The starting design was a nanobody that sat against a largely helical face of its target, a Ppx/GppA phosphatase domain-containing protein from Burkholderiales. Both the structures and the binding effects described here came from calculation, not from experiment.

Target sequence: MSGERVFLRLGATATWLERDGDEDQGRSLALDVGSASTAQRFFRGDLPTPLELERAIDHVEDELMRAVAWTAGRSTLVADHPLVRALAQAEGPAGAVLTREVVEGLFQRLASGALGDPSALRGLPAGKEAAATLLILRELMHHLGFSQVVVAPPSPGAALP

Starting nanobody: QVQLVESGGGLVQAGGSLTLSCVASGRGASKMALGWFRQAPGKEREFVAAISSKGGDTNYADSVKGRFTISRDDAKNTVYLQMNSLKPEETAVYYCAAGLSGRRATKEHRYLYWGQGTQVTVSS

Backbone model:
Amino acid sequence: MSGERVFLRLGATATWLERDGDEDQGRSLALDVGSASTAQRFFRGDLPTPLELERAIDHVEDELMRAVAWTAGRSTLVADHPLVRALAQAEGPAGAVLTREVVEGLFQRLASGALGDPSALRGLPAGKEAAATLLILRELMHHLGFSQVVVAPPSPGAALP
Amino acid sequence: QVQLVESGGGLVQAGGSLTLSCVASGRGASKMALGWFRQAPGKEREFVAAISSKGGDTNYADSVKGRFTISRDDAKNTVYLQMNSLKPEETAVYYCAAGLSGRRATKEHRYLYWGQGTQVTVSS
């Protein structure tokens, strides 16, 4: 009922979801999928093949099933992540929101590149970790029912070297 | 970018037959699995049938097995859905889809590109 927002931390080896709410119901959930770990496991080079994308989707989807009940009734992700910020800024003057539809379109461009159309990749962040991050975000939004991700302002202490 | 254009929809009597076709074009289209989904008014879009990029593997929803046949012509990059013994409850907009599809071909989010749909109406 209350709290339509889930705070998302896309990490190198895991993804964390956090919600405001009742302390008795658990405020965070860790998922065993991360940008670096997914890229290392499934992607041989900087541009995944279609098969590598499908295998990564299978893995991420299976892990996300653990979160479906925990996120039910919530439609907005909030993220403080450089890739999410960069993608949101490229989408318009406000630069603060990525809708599920926009994220799906970005993933379609990645998939088109993997299928042999390098022009589709122009303007997308490069590298296999960026590809894994976009894939994870797409799967999160689809399977957990998020219609948008809102870019959080950077936390003063979050970017420790 | 892959584009999908469906055709062949229309009005048909219950028990009748209809063939849908979908032309897939664009870079990479020949490497994609192709499928059909349908959406009746007020209902969620549901899987109907899919065929692999090489045409060797097919999948069907249980409700259509034995009545519907999916096939593809690789030279034209066209997928067909032959629908026999049609029932009124199969009235829907039928969508062609292209995707990566592997072992989870029935899941709509595994399909990256979608056509505009073609209406099939089965009268009782």

Residues are numbered sequentially along each chain, not by an antibody scheme. CDR3 made most of the contacts. Its Arg103, Arg104 and Arg110 formed salt bridges with an acidic patch on the target, made up of Asp58, Glu61 and Asp62. The binder's His109 reached the target's Glu61, Arg138, Glu139, His142 and His143, while its Leu100 rested on Pro50 and Leu53. In CDR1, Lys31 and Met32 lay against the target's Leu115, and Arg27 paired with Asp117. This design served as the current lead until a variant outperformed it.

Trial 1 combined L100I, S101G and Y113L in CDR3, and predicted affinity was lower. Ile100 lay against the target's Leu53 and Glu54, giving up Pro50, and Leu113 lacked the hydrogen bond that tyrosine had made to Ser112. Gly101, like the serine, only grazed Glu54. The binder's Arg27 also lost Asp117, so the cost had several possible sources.

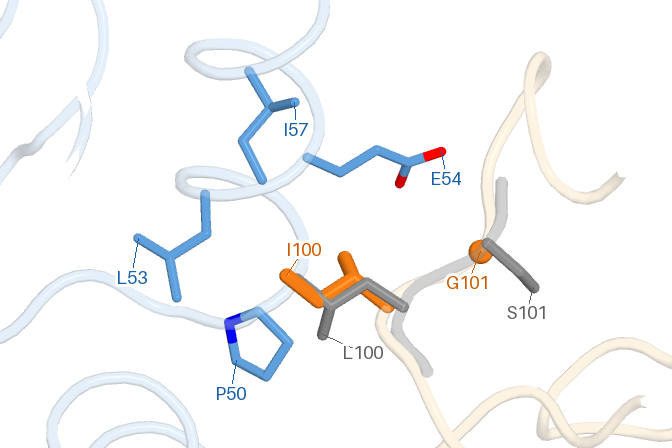
L100I and S101G near the target's Pro50, Leu53 and Glu54, with old side chains in gray, new ones in orange and target residues in blue. Only one of the repeated predictions is pictured each time, with dashes for its possible hydrogen bonds; the text goes by what most predictions agree on, which may be fewer bonds.

In trial 2, R103Y, R104H and H109S were together predicted to be harmful. Neither Tyr103 nor His104 held a steady contact where the arginines had bridged to the acidic patch. Ser109 kept the target's Arg138, His142 and His143 but lost Glu61 and Glu139. A new salt bridge from the binder's Lys107 to Glu61 apparently could not compensate.

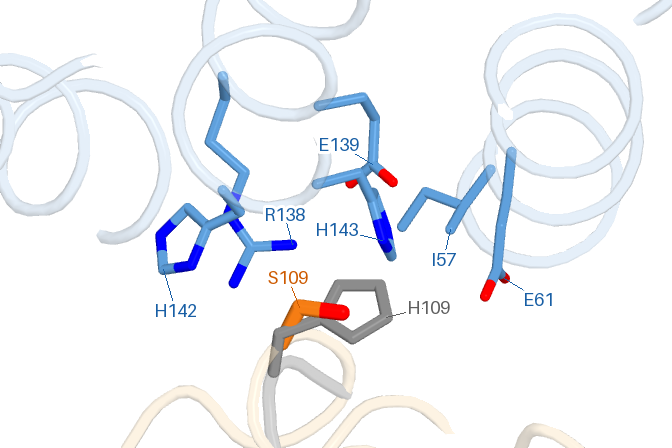
H109S beside the target's Glu61, Arg138, Glu139, His142 and His143.

Trial 3 brought R104F, Y111W and L112E, and predicted affinity fell sharply. The variant could not be placed reliably on the target. It had lost an arginine that paired with Glu61 and Asp62, and carried a charge where leucine had touched Phe107 and Gln108, either of which might have hurt. The binder's Tyr111 had held no steady contact.

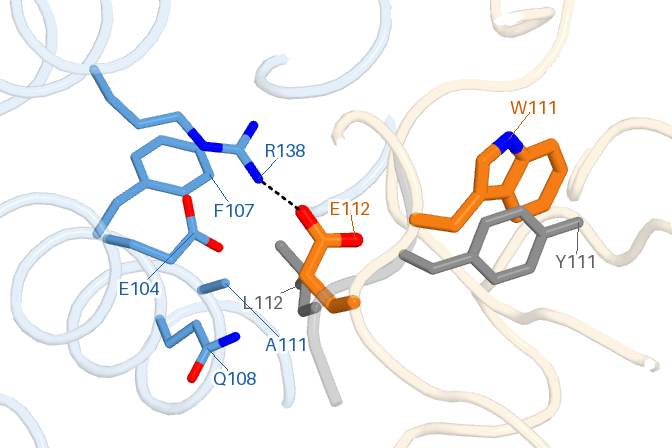
L112E and Y111W near the target's Phe107, Gln108 and Ala111.

L100E, alone in trial 4, was predicted to be very harmful. Again no dependable pose emerged. Leucine had covered the target's nonpolar Pro50 and Leu53, and a carboxylate there would probably be costly to strip of water, especially beside the negative Glu54.

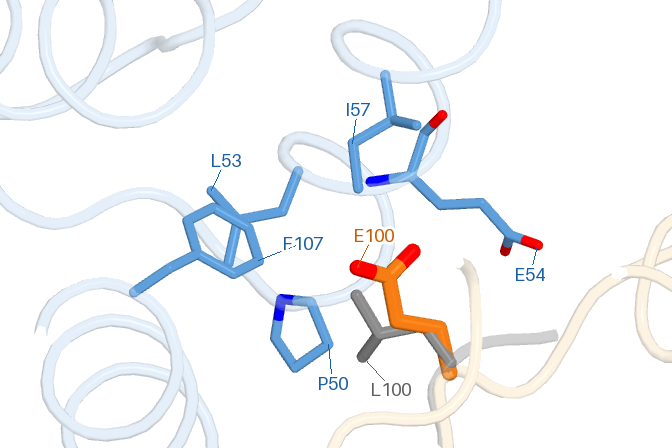
L100E laid onto the earlier design's pose, near the target's Pro50, Leu53 and Glu54.

Trial 5 made the CDR1 substitution K31M, and predicted affinity was higher. Lysine had touched only the target's Leu115, whereas methionine also reached Pro50, and that added nonpolar contact plausibly helped. Elsewhere, the binder's Arg103 gained a salt bridge to Asp62 and a backbone hydrogen bond to Asp58, while Arg27 lost its salt bridge to Asp117. This variant became the current lead.

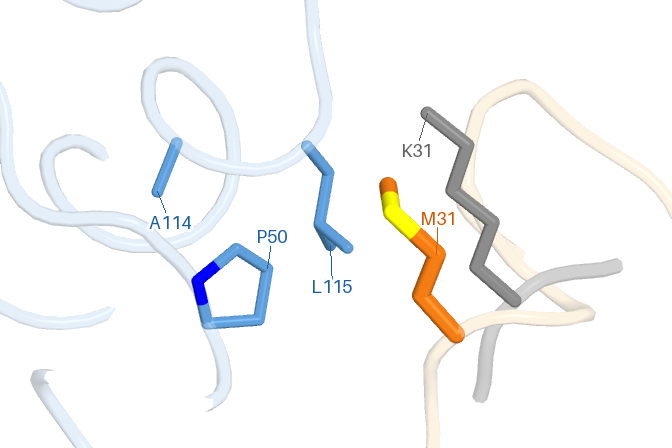
K31M beside the target's Pro50 and Leu115.

Trial 6 added R27L, M31L and Y113H, a set predicted to be helpful. Leu27 lay against the target's Gly116 and Asp117, where arginine had touched Gly116 and hydrogen-bonded to its backbone. Leu31 preserved the contacts with Pro50 and Leu115, and His113 gave up the bond to Ser112. The contacts did not clearly explain the gain, but all three substitutions were carried forward.

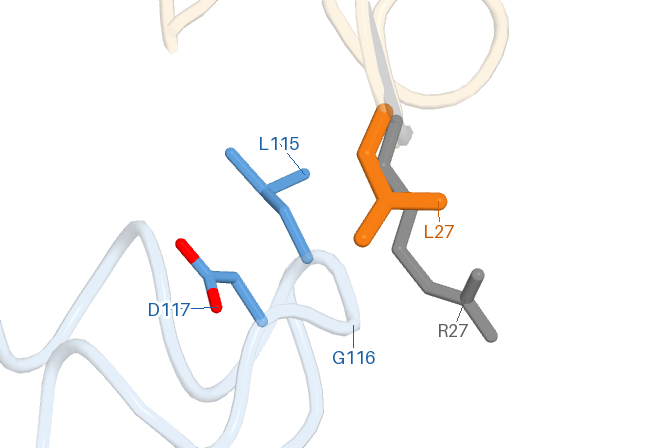
R27L beside the target's Leu115, Gly116 and Asp117.

With L31R, G102H and R103S in trial 7, predicted affinity was much lower. Arg31 bonded to the backbone of the target's Leu115 but left Pro50. His102 kept glycine's backbone bond to Glu54 and added packing there. Ser103 lost the salt bridges to Asp58 and Asp62, a likely contributor, though this trial could not apportion the damage.

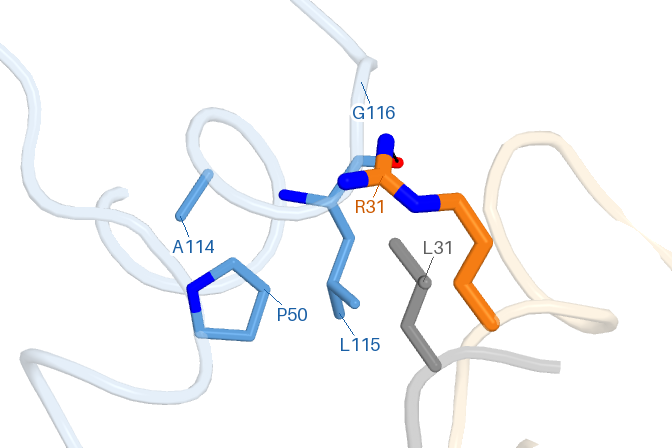
L31R near the target's Pro50, Leu115 and Gly116.

Trial 8 tested S101D in CDR3, which was predicted to be strongly harmful. In the current lead, Ser101 made a backbone hydrogen bond to the target's Glu54, but aspartate scarcely touched that residue. Repulsion between the carboxylates may have disturbed the loop, since the binder's Leu100 also lost Leu53 and its Leu31 lost Pro50.

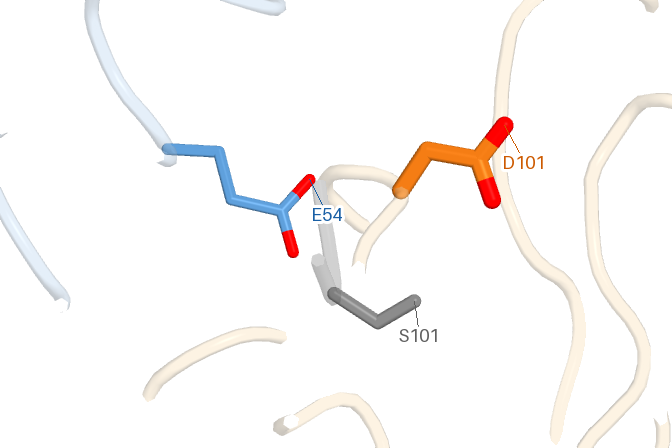
S101D beside the target's Glu54, with the old binder laid onto the new pose.

For trial 9, the substitutions L31S, D57S and S101T raised predicted affinity. Ser31 kept the target's Pro50 while releasing Leu115, and Thr101 retained the backbone bond to Glu54, although the binder's Gly102 lost its own. Position 57, in CDR2, made no steady contact before or after. Removing its negative charge may have suited an acidic target surface, but the contacts offered no clear explanation. All three entered the current lead.

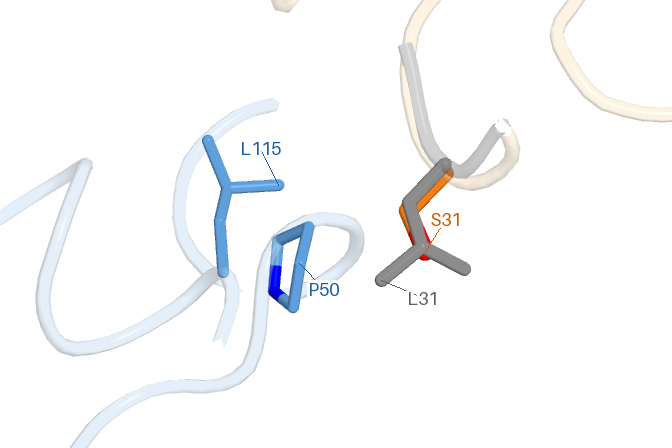
L31S near the target's Pro50 and Leu115.

Trial 10 joined L27H, L100K and H109T, and predicted affinity dropped steeply. No trustworthy pose was found. Leu27 had touched the target's Asp117, and His109 had been nestled among Arg138, Glu139 and His142. Lys100 put a charge at the nonpolar Pro50 and Leu53 site, echoing trial 4, though the other substitutions could also have been responsible.

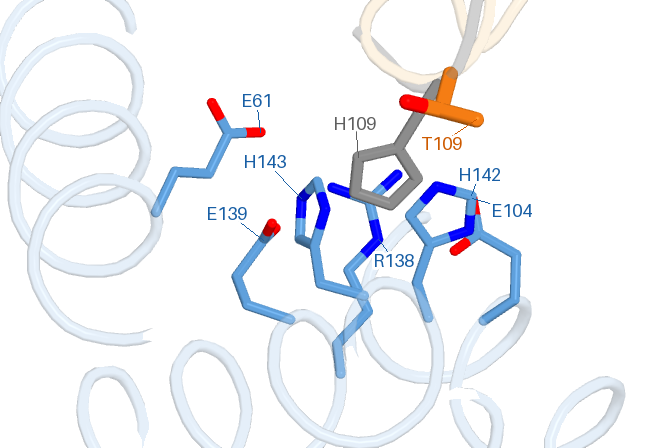
H109T laid onto the earlier design's pose, near the target's Arg138, Glu139 and His142.

R103S returned by itself in trial 11 and was predicted to be harmful. Serine still hydrogen-bonded to the target's Asp58, but the salt bridges to Asp58 and Asp62 were gone, as was the binder's contact from Ser31 to Pro50. A short, neutral side chain seemed a poor replacement for a long, positive one facing this patch.

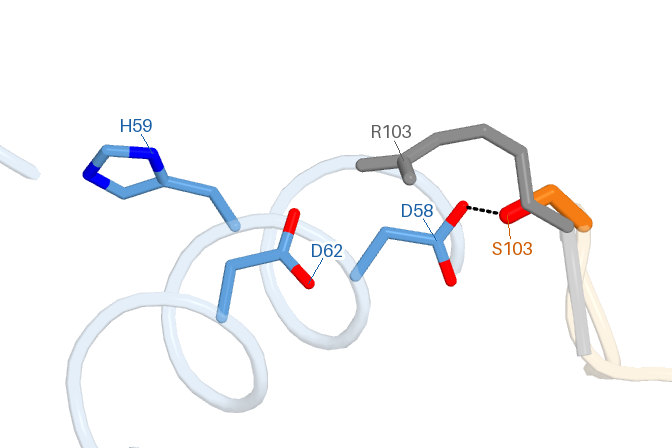
R103S beside the target's Asp58 and Asp62.

Trial 12 comprised G102K, R103K and L112I, and predicted affinity was far lower. Lys102 gained a backbone bond to the target's Glu54, and Ile112 settled against Phe107 and Ala111, which leucine by then only brushed. Lys103, however, made neither of arginine's salt bridges, and the binder's Leu100 and Thr101 lost their contacts with Glu54. Extra positive charge was evidently no guarantee of a better fit.

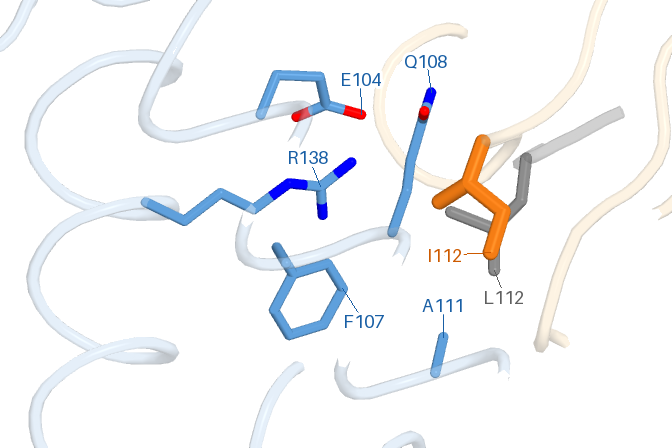
L112I near the target's Phe107, Gln108 and Ala111.

In trial 13, S31R was predicted to be harmless, with affinity about unchanged. Arginine touched the target's Pro50 just as serine had, suggesting that this position tolerated quite different sizes and charges. The binder's Thr101 lost its bond to Glu54 without evident cost. The current lead kept Ser31.

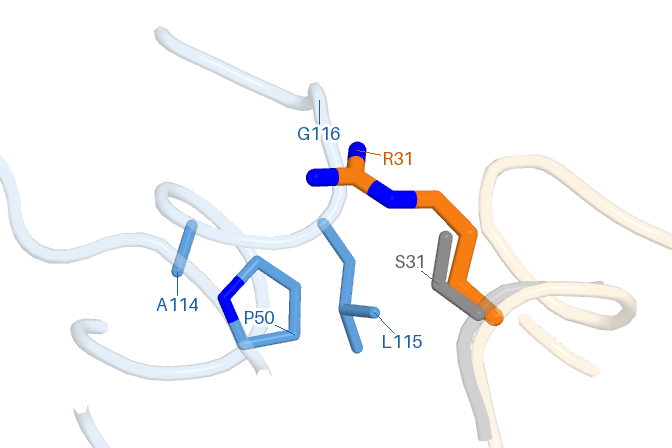
S31R near the target's Pro50 and Leu115.

Trial 14 made the CDR3 substitution R110K, and predicted affinity was much lower. Arginine had lain against the target's Ile57, bonded to the backbone of Glu54 and bridged to Asp58 and Glu61. The pose shifted, and lysine ended up paired with Glu139, close to the like-charged Arg138. Arginine's broad guanidinium group can engage several partners at once, which lysine's single amine probably could not reproduce.

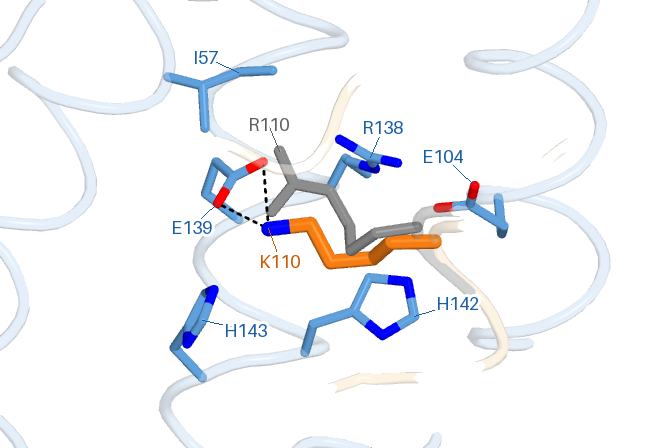
R110K near the target's Ile57, Arg138 and Glu139, with the old binder laid onto the new pose.

G28L, R103K and L112H, combined in trial 15, were predicted to be very harmful. Leu28 gained packing on the target's Pro50, Ala111 and Leu115, and His112 reached Glu104, Arg138 and His142. Against that, Lys103 kept the salt bridge to Asp62 but not to Asp58, and the binder's His109 lost Arg138. The new contacts may have come at the expense of established ones.

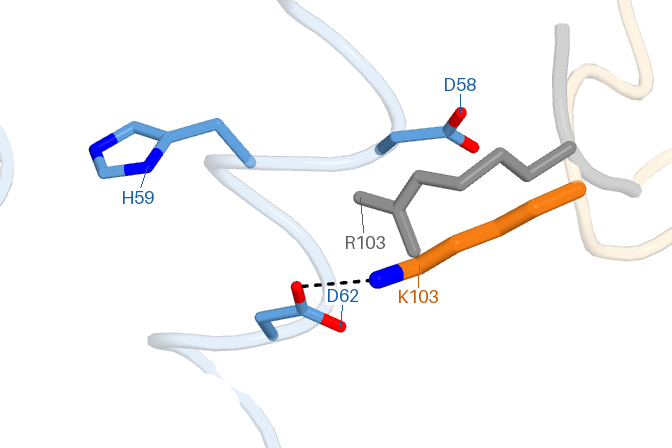
R103K beside the target's Asp58 and Asp62.

Trial 16 introduced L100Y, T101L and R104K, and predicted affinity fell a long way. The model gave no credible placement. Bulkier side chains might have crowded the target's Pro50, Leu53 and Glu54, or lysine might have failed to replace arginine across the acidic patch; the trial could not separate these possibilities.

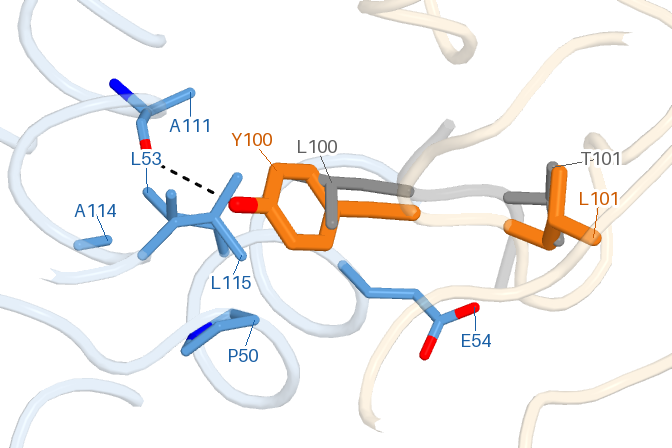
L100Y and T101L near the target's Pro50, Leu53 and Glu54.

The best design overall was the one from trial 9, carrying R27L, K31S, D57S, S101T and Y113H relative to the start. Its predicted affinity was far higher than the starting design's, and its interface was modelled with confidence.

Final nanobody: QVQLVESGGGLVQAGGSLTLSCVASGLGASSMALGWFRQAPGKEREFVAAISSKGGSTNYADSVKGRFTISRDDAKNTVYLQMNSLKPEETAVYYCAAGLTGRRATKEHRYLHWGQGTQVTVSS

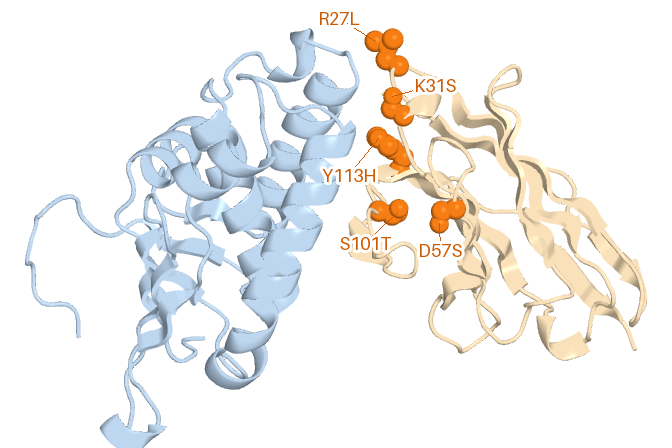
The whole final complex, with the target in pale blue, the binder in pale orange and side chains that differ from the start as orange spheres.

Taken together, the predictions favored a binder that met the target's Asp58, Glu61 and Asp62 with arginines at positions 103, 104 and 110. Single substitutions supported this at 103 and 110, where even lysine fell short at the latter; Arg104 was only ever changed alongside other residues. They also favored leucine at 100 over Pro50 and Leu53, and a small, neutral serine or threonine at 101 beside Glu54. Histidine at 109, against Arg138, Glu139 and His142, appeared worth keeping, though it was never tested alone. CDR1 was more forgiving, with several side chains at 31 able to reach Pro50. The clearest things to avoid were acidic residues at 100 or 101 and replacements for the CDR3 arginines, even when a variant gained contacts elsewhere.